# Fitting an antibody to ferrous iron transport protein A

How does an antibody cover exposed hydrophobic side chains while satisfying the backbone groups and charges that lie among them? Burying a nonpolar surface is generally favorable, but a polar group stripped of water needs a new partner. This site on ferrous iron transport protein A, from Flavobacteriales, poses both problems across a loop, a strand and neighboring helices.

Target sequence: MTTLLDLEIEKKAIILEVLPSPLSAKMAEMGIIEGEELSLTFKAPFGDPIAIEMNGSLLSLRKNEASLVKIQLI

Starting antibody Fv: VH: QVQLQESGPGLVKPSETLSLTCTVSGGSISDYTHTWIRQPPGKGLEWIGYINYSGSTNYNPSLKSRVTISVDTSKSQFSLKLSSVTAADTAVYYCATKDSGHITIVGFEIVWGHGTTVTVSS VL: DIQMTQSPSSVSASVGDRVTITCRASQGIYKNLAWYQQKPGKAPKLLIYAASILQSGVPSRFSGSGSGTDFTLTISSLQPEDFATYYCQQSYSDPHTFGQGTKVEIK

Predicted structure:
């Protein structure tokens, strides 16, 4: 199963599922929910966290947080 | 506010192990990525490696066989060990910690130590 | 390893000058490029990340541009506190290599 951690720079994806975790409410609050489109834009200095673009906003996620987001490439 | 302090011997003999510690205050050490960078006299910066919030390490391939970075959460410290040193390892060593929030609008804070000079000499 | 090459190695400039420093990656890194300022005896300071995003607290006279392999740091009007050595660094792949530095000196 492909997660956001597997997404390549500048590729787009649709969120299939956000796996249950203590972070689920925060994910939803920031708009990281099933059906939303995102793209991977850059990695922070030293490579972690990563930055995604959603609806014109840049969001940072740690690599272990990105692994909770199941995606489909588009 | 997070603050970093390097400590360790300033002089190390060739073939021995360089050992440095970075003490982190004003924050939880387990929430950050902890990096070592060095700068030989009169030269540019070289990335040594990091240990992240999950304990995963990444090392510069040119140093990987000699480098260990580790964390002691009970002492709020992370450390660098570099084995089998030569004169080429003489440098100012910096520790740095990157704080970024969980699942948030992009923004990165990097806090640096003051740097400590390590000389490798007989 | 991705090699980062800066030009020029040094710049001699006066207060008020526009200073441009370039950085070239040996392969494409998209926008995964940071700029640092370092003064003698001090740790580096992050100025810009993601090629063009200004770090909080950094004066607006600093700007960055570029993508792929070619990147530029610009200081629109050099100030006395800007005399320093500047480094680029890529964060696209391990190891996160630095450029060799560009020293900006008083003319």
């Amino acid at each position: 199963m492909t997660t956001l951690l597997d997404l390549e720079i500048e590729k787009k994806a649709i969120i299939l599922e956000v796996l249950p975790s203590p972070l689920s409410a925060k994910m939803a609050e920031m708009g990281i929910i099933e059906g939303e489109e995102l793209s991977l834009t850059f990695k922070a200095p030293f490579g972690d966290p990563i930055a995604i673009e959603m609806n014109g906003s840049l969001l940072s996620l740690r690599k272990n947080e990105a692994s909770l987001v199941k995606i489909q490439l588009i | 506010q997070v603050q970093l302090q390097e400590s360790g011997p300033g002089l190390v003999k060739p073939s021995e192990t360089l050992s440095l510690t970075c003490t982190v205050s004003g924050g939880s050490i387990s929430d950050y990525t902890h990096t070592w960078i060095r700068q030989p006299p009169g030269k540019g910066l070289e990335w040594i490696g990091y240990i992240n919030y999950s304990g995963s390490t990444n090392y510069n391939p040119s140093l990987k066989s000699r480098v260990t970075i580790s964390v002691d959460t009970s002492k709020s410290q992370f450390s660098l060990k570099l084995s089998s040193v030569t004169a080429a390892d003489t440098a100012v060593y910096y520790c740095a910690t990157k704080d970024s929030g969980h699942i948030t609008i992009v923004g990165f804070e990097i806090v640096w130590g003051h740097g400590t000079t390590v000389t490798v000499s007989s | 390893d991705i090699q980062m090459t800066q030009s020029p190695s040094s710049v001699s400039a006066s207060v008020g000058d526009r200073v441009t420093i370039t950085c070239r990656a040996s392969q494409g890194i998209y926008k995964n490029l940071a700029w640092y300022q370092q003064k003698p005896g001090k740790a580096p300071k992050l100025l810009i990340y993601a090629a063009s995003i200004l770090q909080s607290g950094v004066p607006s006279r600093f700007s960055g541009s570029g993508s792929g392999t070619d990147f530029t740091l610009t200081i629109s009007s050099l100030q006395p506190e800007d005399f320093a050595t500047y480094y680029c660094q890529q964060s696209y792949s391990d190891p996160h290599t630095f450029g060799q530095g560009t020293k900006v000196e008083i003319k």

Every structure and binding outcome here comes from prediction, and none from measurement. Residues are numbered sequentially along each chain, without an antibody numbering scheme.

At the start, both antibody chains surround the target segment from Phe42 to Pro49. The third heavy-chain loop, CDR-H3, also runs along the target strand from Leu58 to Ser60 and reaches the helix bearing Met27 and Met30. Each variant is compared with the parent, the best design up to that point.

## Around the target's Phe42 and Phe46

Light-chain Tyr49 rests against target Phe42 and Pro45. What happens when Y49L trades its ring for a branched side chain?

Prediction: Modelled binding is reduced, and the parent stays. Leucine touches the same residues, but heavy-chain Phe108 and light-chain Leu46 lose contact with target Pro45, suggesting that tyrosine supports the surrounding packing.

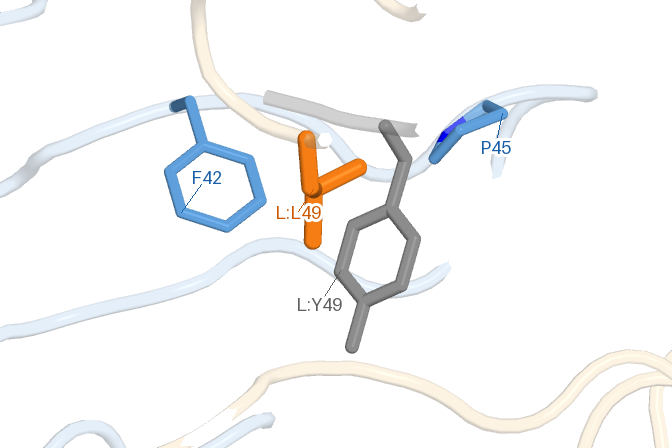
Light-chain Y49L beside target Phe42 and Pro45, with the old side chain gray, the new one orange and the target residues blue. Each close-up shows one of several predicted models, with close polar atoms joined by dashes; the text goes by what most predictions agree on, which may be fewer bonds.

Light-chain Ala34 grazes target Pro45, while light-chain Ile53 lies against target Phe42. How do A34R and I53V fare together?

Prediction: The variant is far less likely to bind, by the model, and is dropped. It cannot be placed reliably on the target, so its contacts are unknown. A long, charged arginine may not fit where alanine sits, though the two mutations are not tested separately.

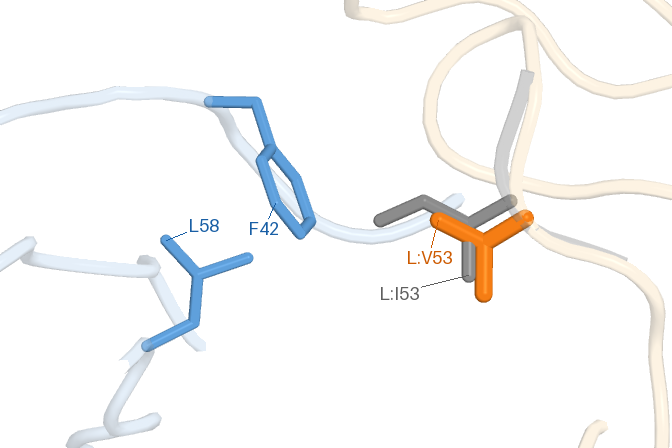
Light-chain I53V near target Phe42 and Leu58, with the variant superimposed on the parent's pose.

Heavy-chain Lys98 hydrogen-bonds to the backbone of target Asp48. What follows when K98Q makes it a neutral amide?

Prediction: Computed binding is improved, and this variant becomes the parent. Glutamine bonds to the backbones of both target Phe46 and Asp48 and packs against Phe46, as heavy-chain Ala96 and Ile110 now do. A few contacts elsewhere are lost, but the amide probably satisfies this loop without the cost of burying a charge.

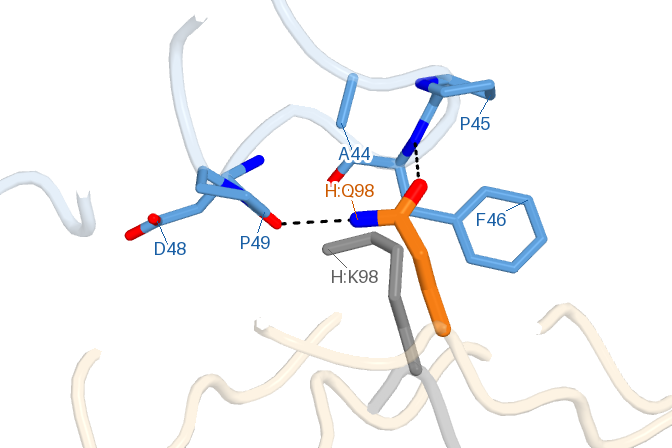
Heavy-chain K98Q beside target Pro45, Phe46 and Asp48.

Heavy-chain Gln98 now holds that backbone, heavy-chain Ser100 skims target Asp48, Pro49 and Arg62, and light-chain Tyr30 covers target Ile9 and Glu10. What comes of heavy-chain Q98F and S100E with light-chain Y30K?

Prediction: Modelled binding is greatly reduced, so none is kept. Phenylalanine meets target Ala44, Phe46 and Pro49, glutamate meets Pro49, and lysine keeps tyrosine's partners. Losing glutamine's hydrogen bonds is a plausible cost, although any of the three mutations could contribute.

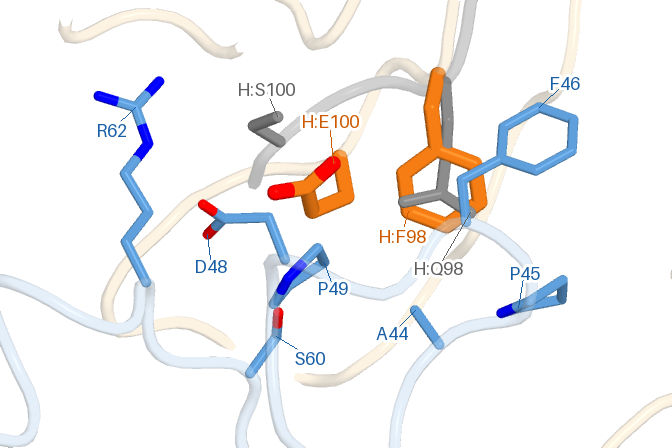
Heavy-chain Q98F and S100E among target Ala44, Phe46, Asp48, Pro49 and Arg62.

## The Ser60 strand and the neighboring loop

Heavy-chain Thr104 pairs with target Ser60, backbone to backbone. What does removing its side chain with T104G do?

Prediction: Expected binding is essentially unchanged, and the parent is retained. Glycine keeps the hydrogen bond, which needs no side chain, while neighboring heavy-chain Ile103 exchanges some contacts for others.

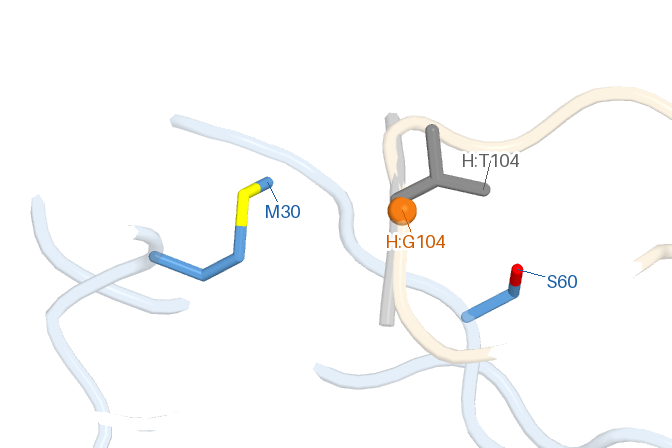
Heavy-chain T104G with target Met30 and Ser60.

Heavy-chain Tyr50 touches target Phe46. Light-chain Asn32 and Tyr49 flank target Phe42, and the asparagine also bonds to the backbone of target Lys43. How does the site receive heavy-chain Y50K with light-chain N32R and Y49L?

Prediction: By the model, binding is much less likely, and the variant is discarded with no dependable bound structure. Y49L is already unfavorable alone, and new positive charges near the target's aromatic rings may add to the penalty.

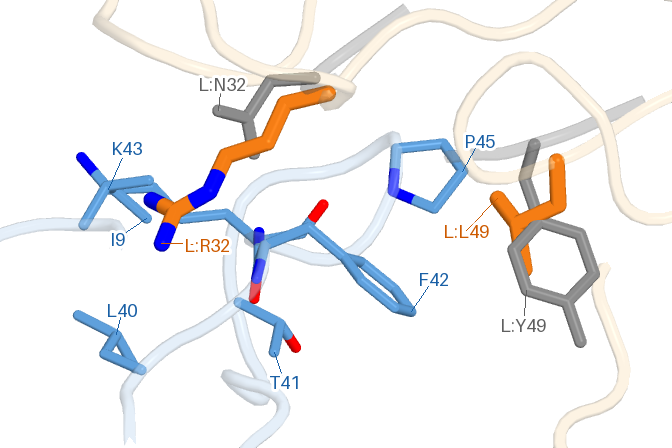
Light-chain N32R and Y49L, overlaid on the parent's pose, near target Phe42, Lys43 and Pro45.

Heavy-chain Gly101 only brushes target Pro49 and Ser60. What if G101T accompanies heavy-chain T104G, at the threonine paired with target Ser60?

Prediction: Computed binding stays about level, and neither mutation is carried forward. The new threonine scarcely reaches target Arg62, and glycine again keeps the backbone pairing. Neither position appears to contribute much through its side chain.

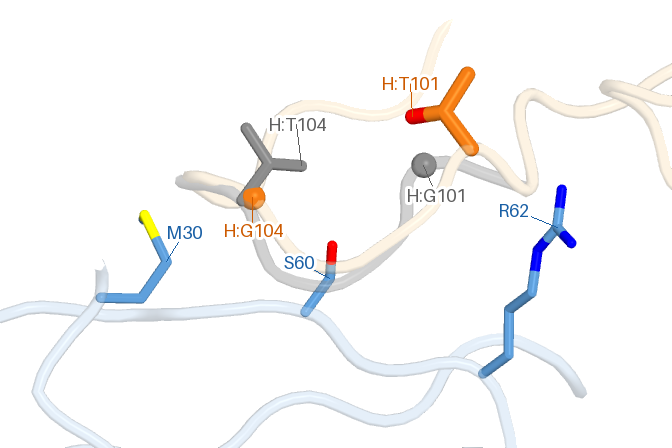
Heavy-chain T104G and G101T with target Met30, Ser60 and Arg62.

Heavy-chain Val106 lies along the strand and bonds to the backbone of target Leu58. Heavy-chain Phe108 covers target Phe42, Ala44, Pro45 and Pro49. What happens with V106P and F108L, plus light-chain Y30K at the tyrosine against target Ile9 and Glu10?

Prediction: Modelled binding falls sharply, and the parent stands. Proline, lacking an amide hydrogen, loses the bond to target Leu58. Leucine retains only target Pro45, and lysine shifts to a salt bridge with target Glu8. The broken strand pairing is a reasonable suspect, but it is not isolated.

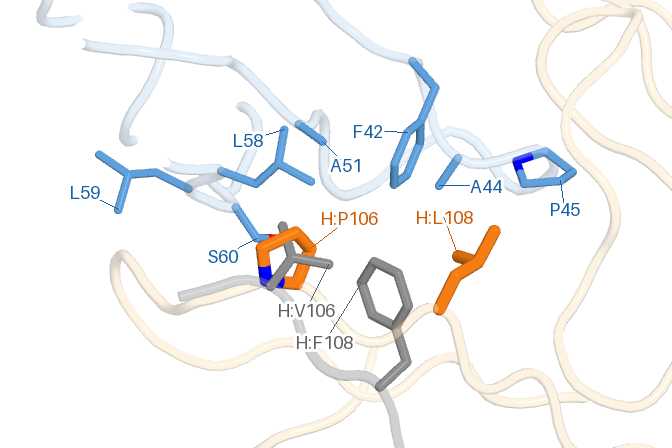
Heavy-chain V106P and F108L near target Phe42, Pro45, Leu58 and Leu59.

Heavy-chain Thr33 bonds to the backbone of target Asp48, heavy-chain Ile105 touches target Met30 and Leu59, and light-chain Gln55 has no lasting target contact. What is the effect of heavy-chain T33V and I105P with light-chain Q55E?

Prediction: This variant is more likely to bind, by the model, and becomes the parent. Valine sits against target Asp48 and proline against target Met30, though threonine's hydrogen bond is gone. Proline may stiffen CDR-H3 in a suitable shape, but the contacts do not clearly explain the gain, which belongs to the trio.

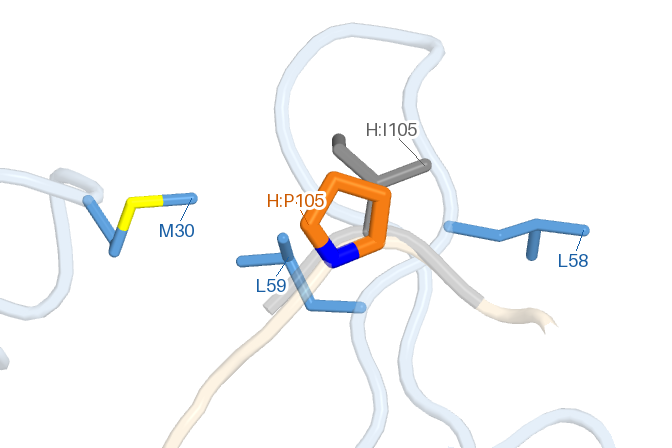
Heavy-chain I105P beside target Met30, Leu58 and Leu59.

## The pocket around target Phe46

Light-chain His96 packs against target Phe46. Does H96Q make a difference?

Prediction: Expected binding is about the same, so histidine stays. Glutamine preserves the packing and adds a hydrogen bond to the backbone of target Phe46. That bond may only repay the cost of taking the amide out of water.

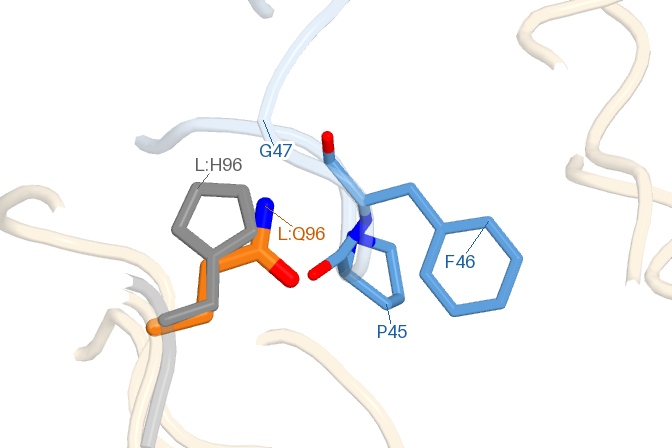
Light-chain H96Q with target Pro45, Phe46 and Gly47.

Heavy-chain Gln98 bonds to the backbones of target Phe46 and Asp48, while light-chain Asn32 touches target Phe42 and bonds to the Lys43 backbone. What do heavy-chain Q98W and light-chain N32E bring?

Prediction: Computed binding is reduced, and both are set aside. Tryptophan packs against target Pro45 and Phe46 and keeps the Asp48 bond, but loses the bond to Phe46. Glutamate keeps asparagine's contacts and adds target Ile9. Heavy-chain Val106 also loses its pairing with target Leu58, so the added bulk or charge may disturb the wider fit.

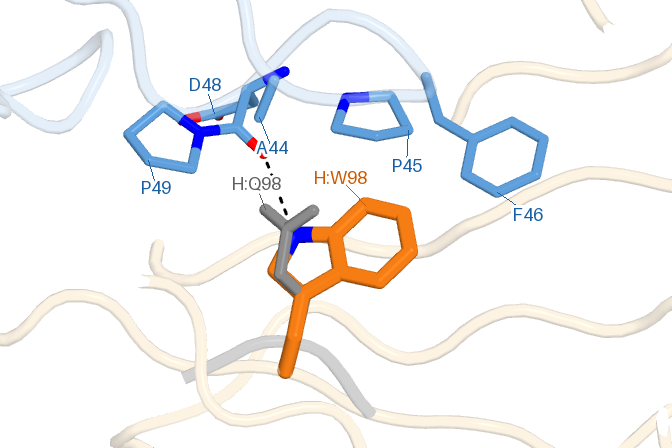
Heavy-chain Q98W beside target Pro45, Phe46 and Asp48.

## The helical patch

Heavy-chain Ile103 nestles among target Leu23, Lys26, Met27, Met30 and Glu65. How does the smaller, more polar side chain of I103T fare?

Prediction: The model makes this variant less likely to bind, and isoleucine is kept. Threonine holds no persistent contact with the target. This largely nonpolar patch seems to need the hydrocarbon surface that isoleucine supplies.

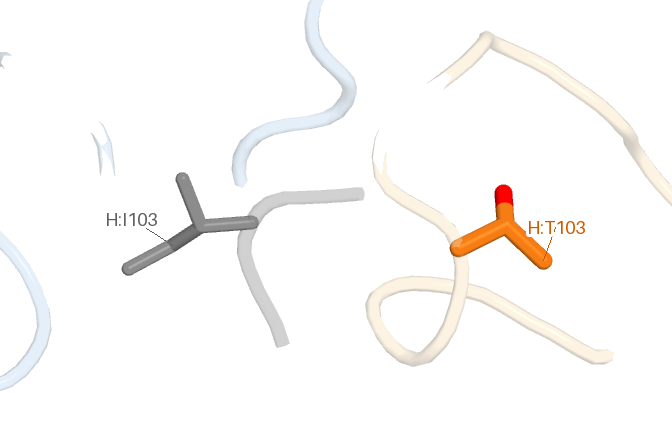
Heavy-chain I103T, with the parent superimposed on the variant's pose.

## Along the loop from Ala44 to Pro49

In the current parent, heavy-chain Tyr50 makes only glancing contact with target Phe46 and Lys63. What does the larger ring of Y50W do?

Prediction: Modelled binding hardly moves, and the mutation is not adopted. Tryptophan also just grazes target Phe46, so its extra surface apparently goes unused.

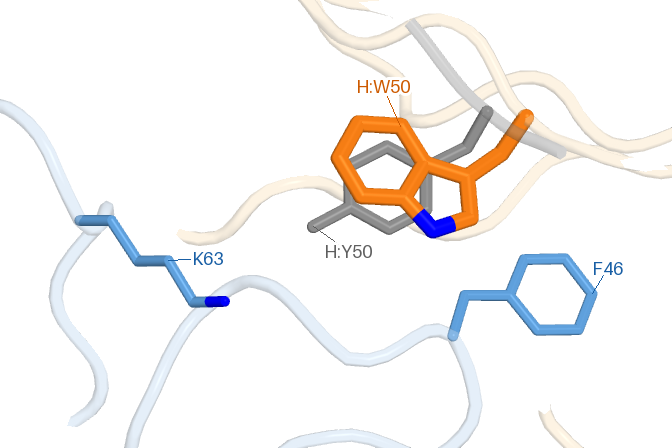
Heavy-chain Y50W with target Phe46 and Lys63.

Heavy-chain Phe108 still spans target Phe42, Ala44, Pro45 and Pro49. What does F108L do on its own?

Prediction: Computed binding is about unchanged, and the parent stays. Leucine makes only faint contact with target Ala44 and Pro45, so the contacts do not explain the tolerance. Although the parent differs, this points toward heavy-chain V106P or light-chain Y30K as the trouble in the earlier combination.

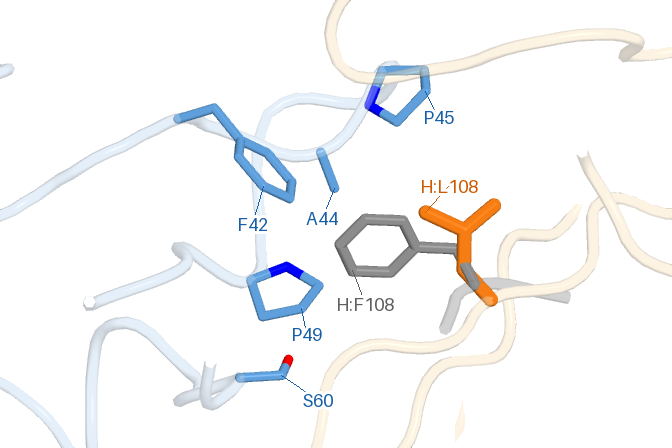
Heavy-chain F108L among target Phe42, Ala44, Pro45 and Pro49.

Heavy-chain Asn52 hydrogen-bonds to target Asp48. What if N52Y puts an aromatic ring there?

Prediction: The variant is about as likely to bind as the parent, by the model, and is not kept. Tyrosine leans against target Asp48, and this packing may roughly offset the lost hydrogen bond.

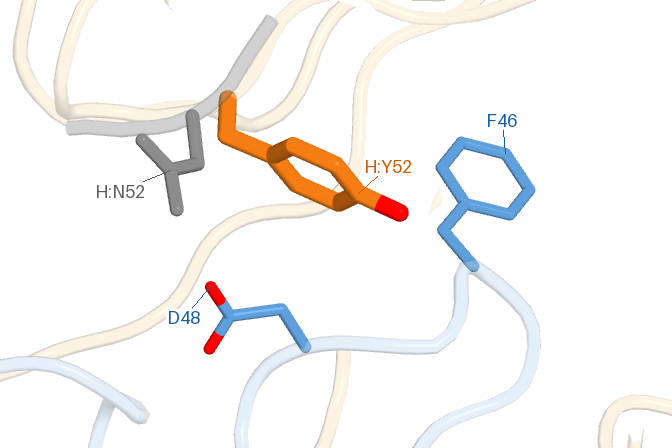
Heavy-chain N52Y near target Phe46 and Asp48.

Heavy-chain Asp99 has no stable contact with the target, and light-chain His96 adjoins target Phe46. How do heavy-chain D99E and light-chain H96L perform together?

Prediction: Expected binding is improved, and both enter the parent. Leucine packs against target Phe46, glutamate finds no steady partner, and the backbone of heavy-chain Gly101 gains a bond to target Ser60. A nonpolar wall may suit the phenyl ring better than histidine or glutamine does, but an indirect effect of D99E on CDR-H3 is also possible.

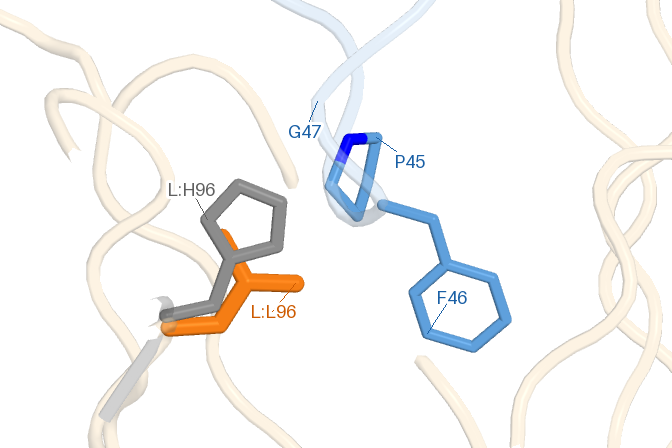
Light-chain H96L with target Pro45, Phe46 and Gly47.

Heavy-chain Ile110 touches target Pro45 and Phe46. What happens when I110V trims away one carbon?

Prediction: Modelled binding is effectively unchanged, and isoleucine remains. Valine loses target Pro45 but keeps Phe46, which appears to be enough here.

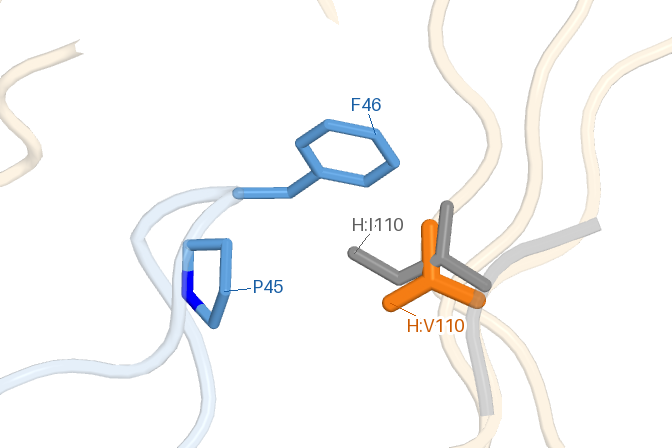
Heavy-chain I110V beside target Pro45 and Phe46.

## The whole interface

The best design overall carries heavy-chain T33V, K98Q, D99E and I105P with light-chain Q55E and H96L. Its predicted binding is greatly improved over the start, and its interface is modelled with confidence.

Final sequence: VH: QVQLQESGPGLVKPSETLSLTCTVSGGSISDYVHTWIRQPPGKGLEWIGYINYSGSTNYNPSLKSRVTISVDTSKSQFSLKLSSVTAADTAVYYCATQESGHITPVGFEIVWGHGTTVTVSS VL: DIQMTQSPSSVSASVGDRVTITCRASQGIYKNLAWYQQKPGKAPKLLIYAASILESGVPSRFSGSGSGTDFTLTISSLQPEDFATYYCQQSYSDPLTFGQGTKVEIK

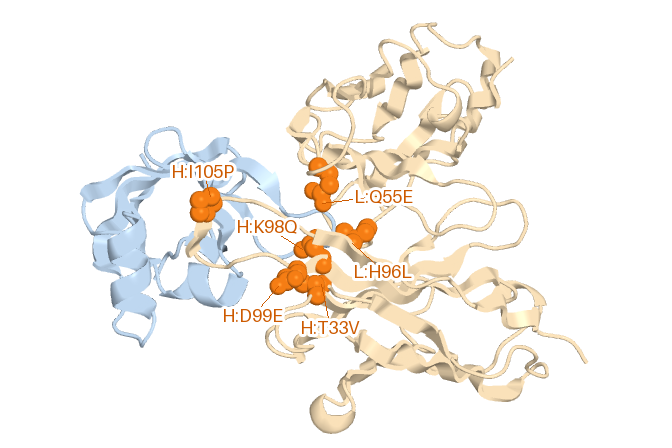
The final complex, with the target pale blue, the antibody pale orange and the side chains that differ from the start as orange spheres.

What, then, does this target want? Around its Phe46, the predictions favor a largely nonpolar pocket with a neutral partner for the loop backbone. Glutamine at heavy-chain position 98 supplies that partner and is the only mutation to improve predicted binding on its own. Leucine at light-chain 96 and valine at heavy-chain 33 also sit against this loop, but are favored only as parts of combinations. Beside target Phe42 and Pro45, light-chain 49 does better as tyrosine than as leucine.

On the helical patch, the predictions favor a sizable hydrophobic side chain, isoleucine, at heavy-chain 103. Along the strand they favor keeping the backbone bonds from heavy-chain 104 and 106 to target Ser60 and Leu58, with proline accommodated between them at 105. Heavy-chain 50, 52, 104, 108 and 110 each accept a substitution with little predicted effect.

The predictions argue against a small polar residue at heavy-chain 103. Less certainly, because the evidence comes from combined mutations, they also discourage aromatic bulk at heavy-chain 98, proline at heavy-chain 106, and new charges at heavy-chain 50 and 100 or light-chain 30, 32 and 34.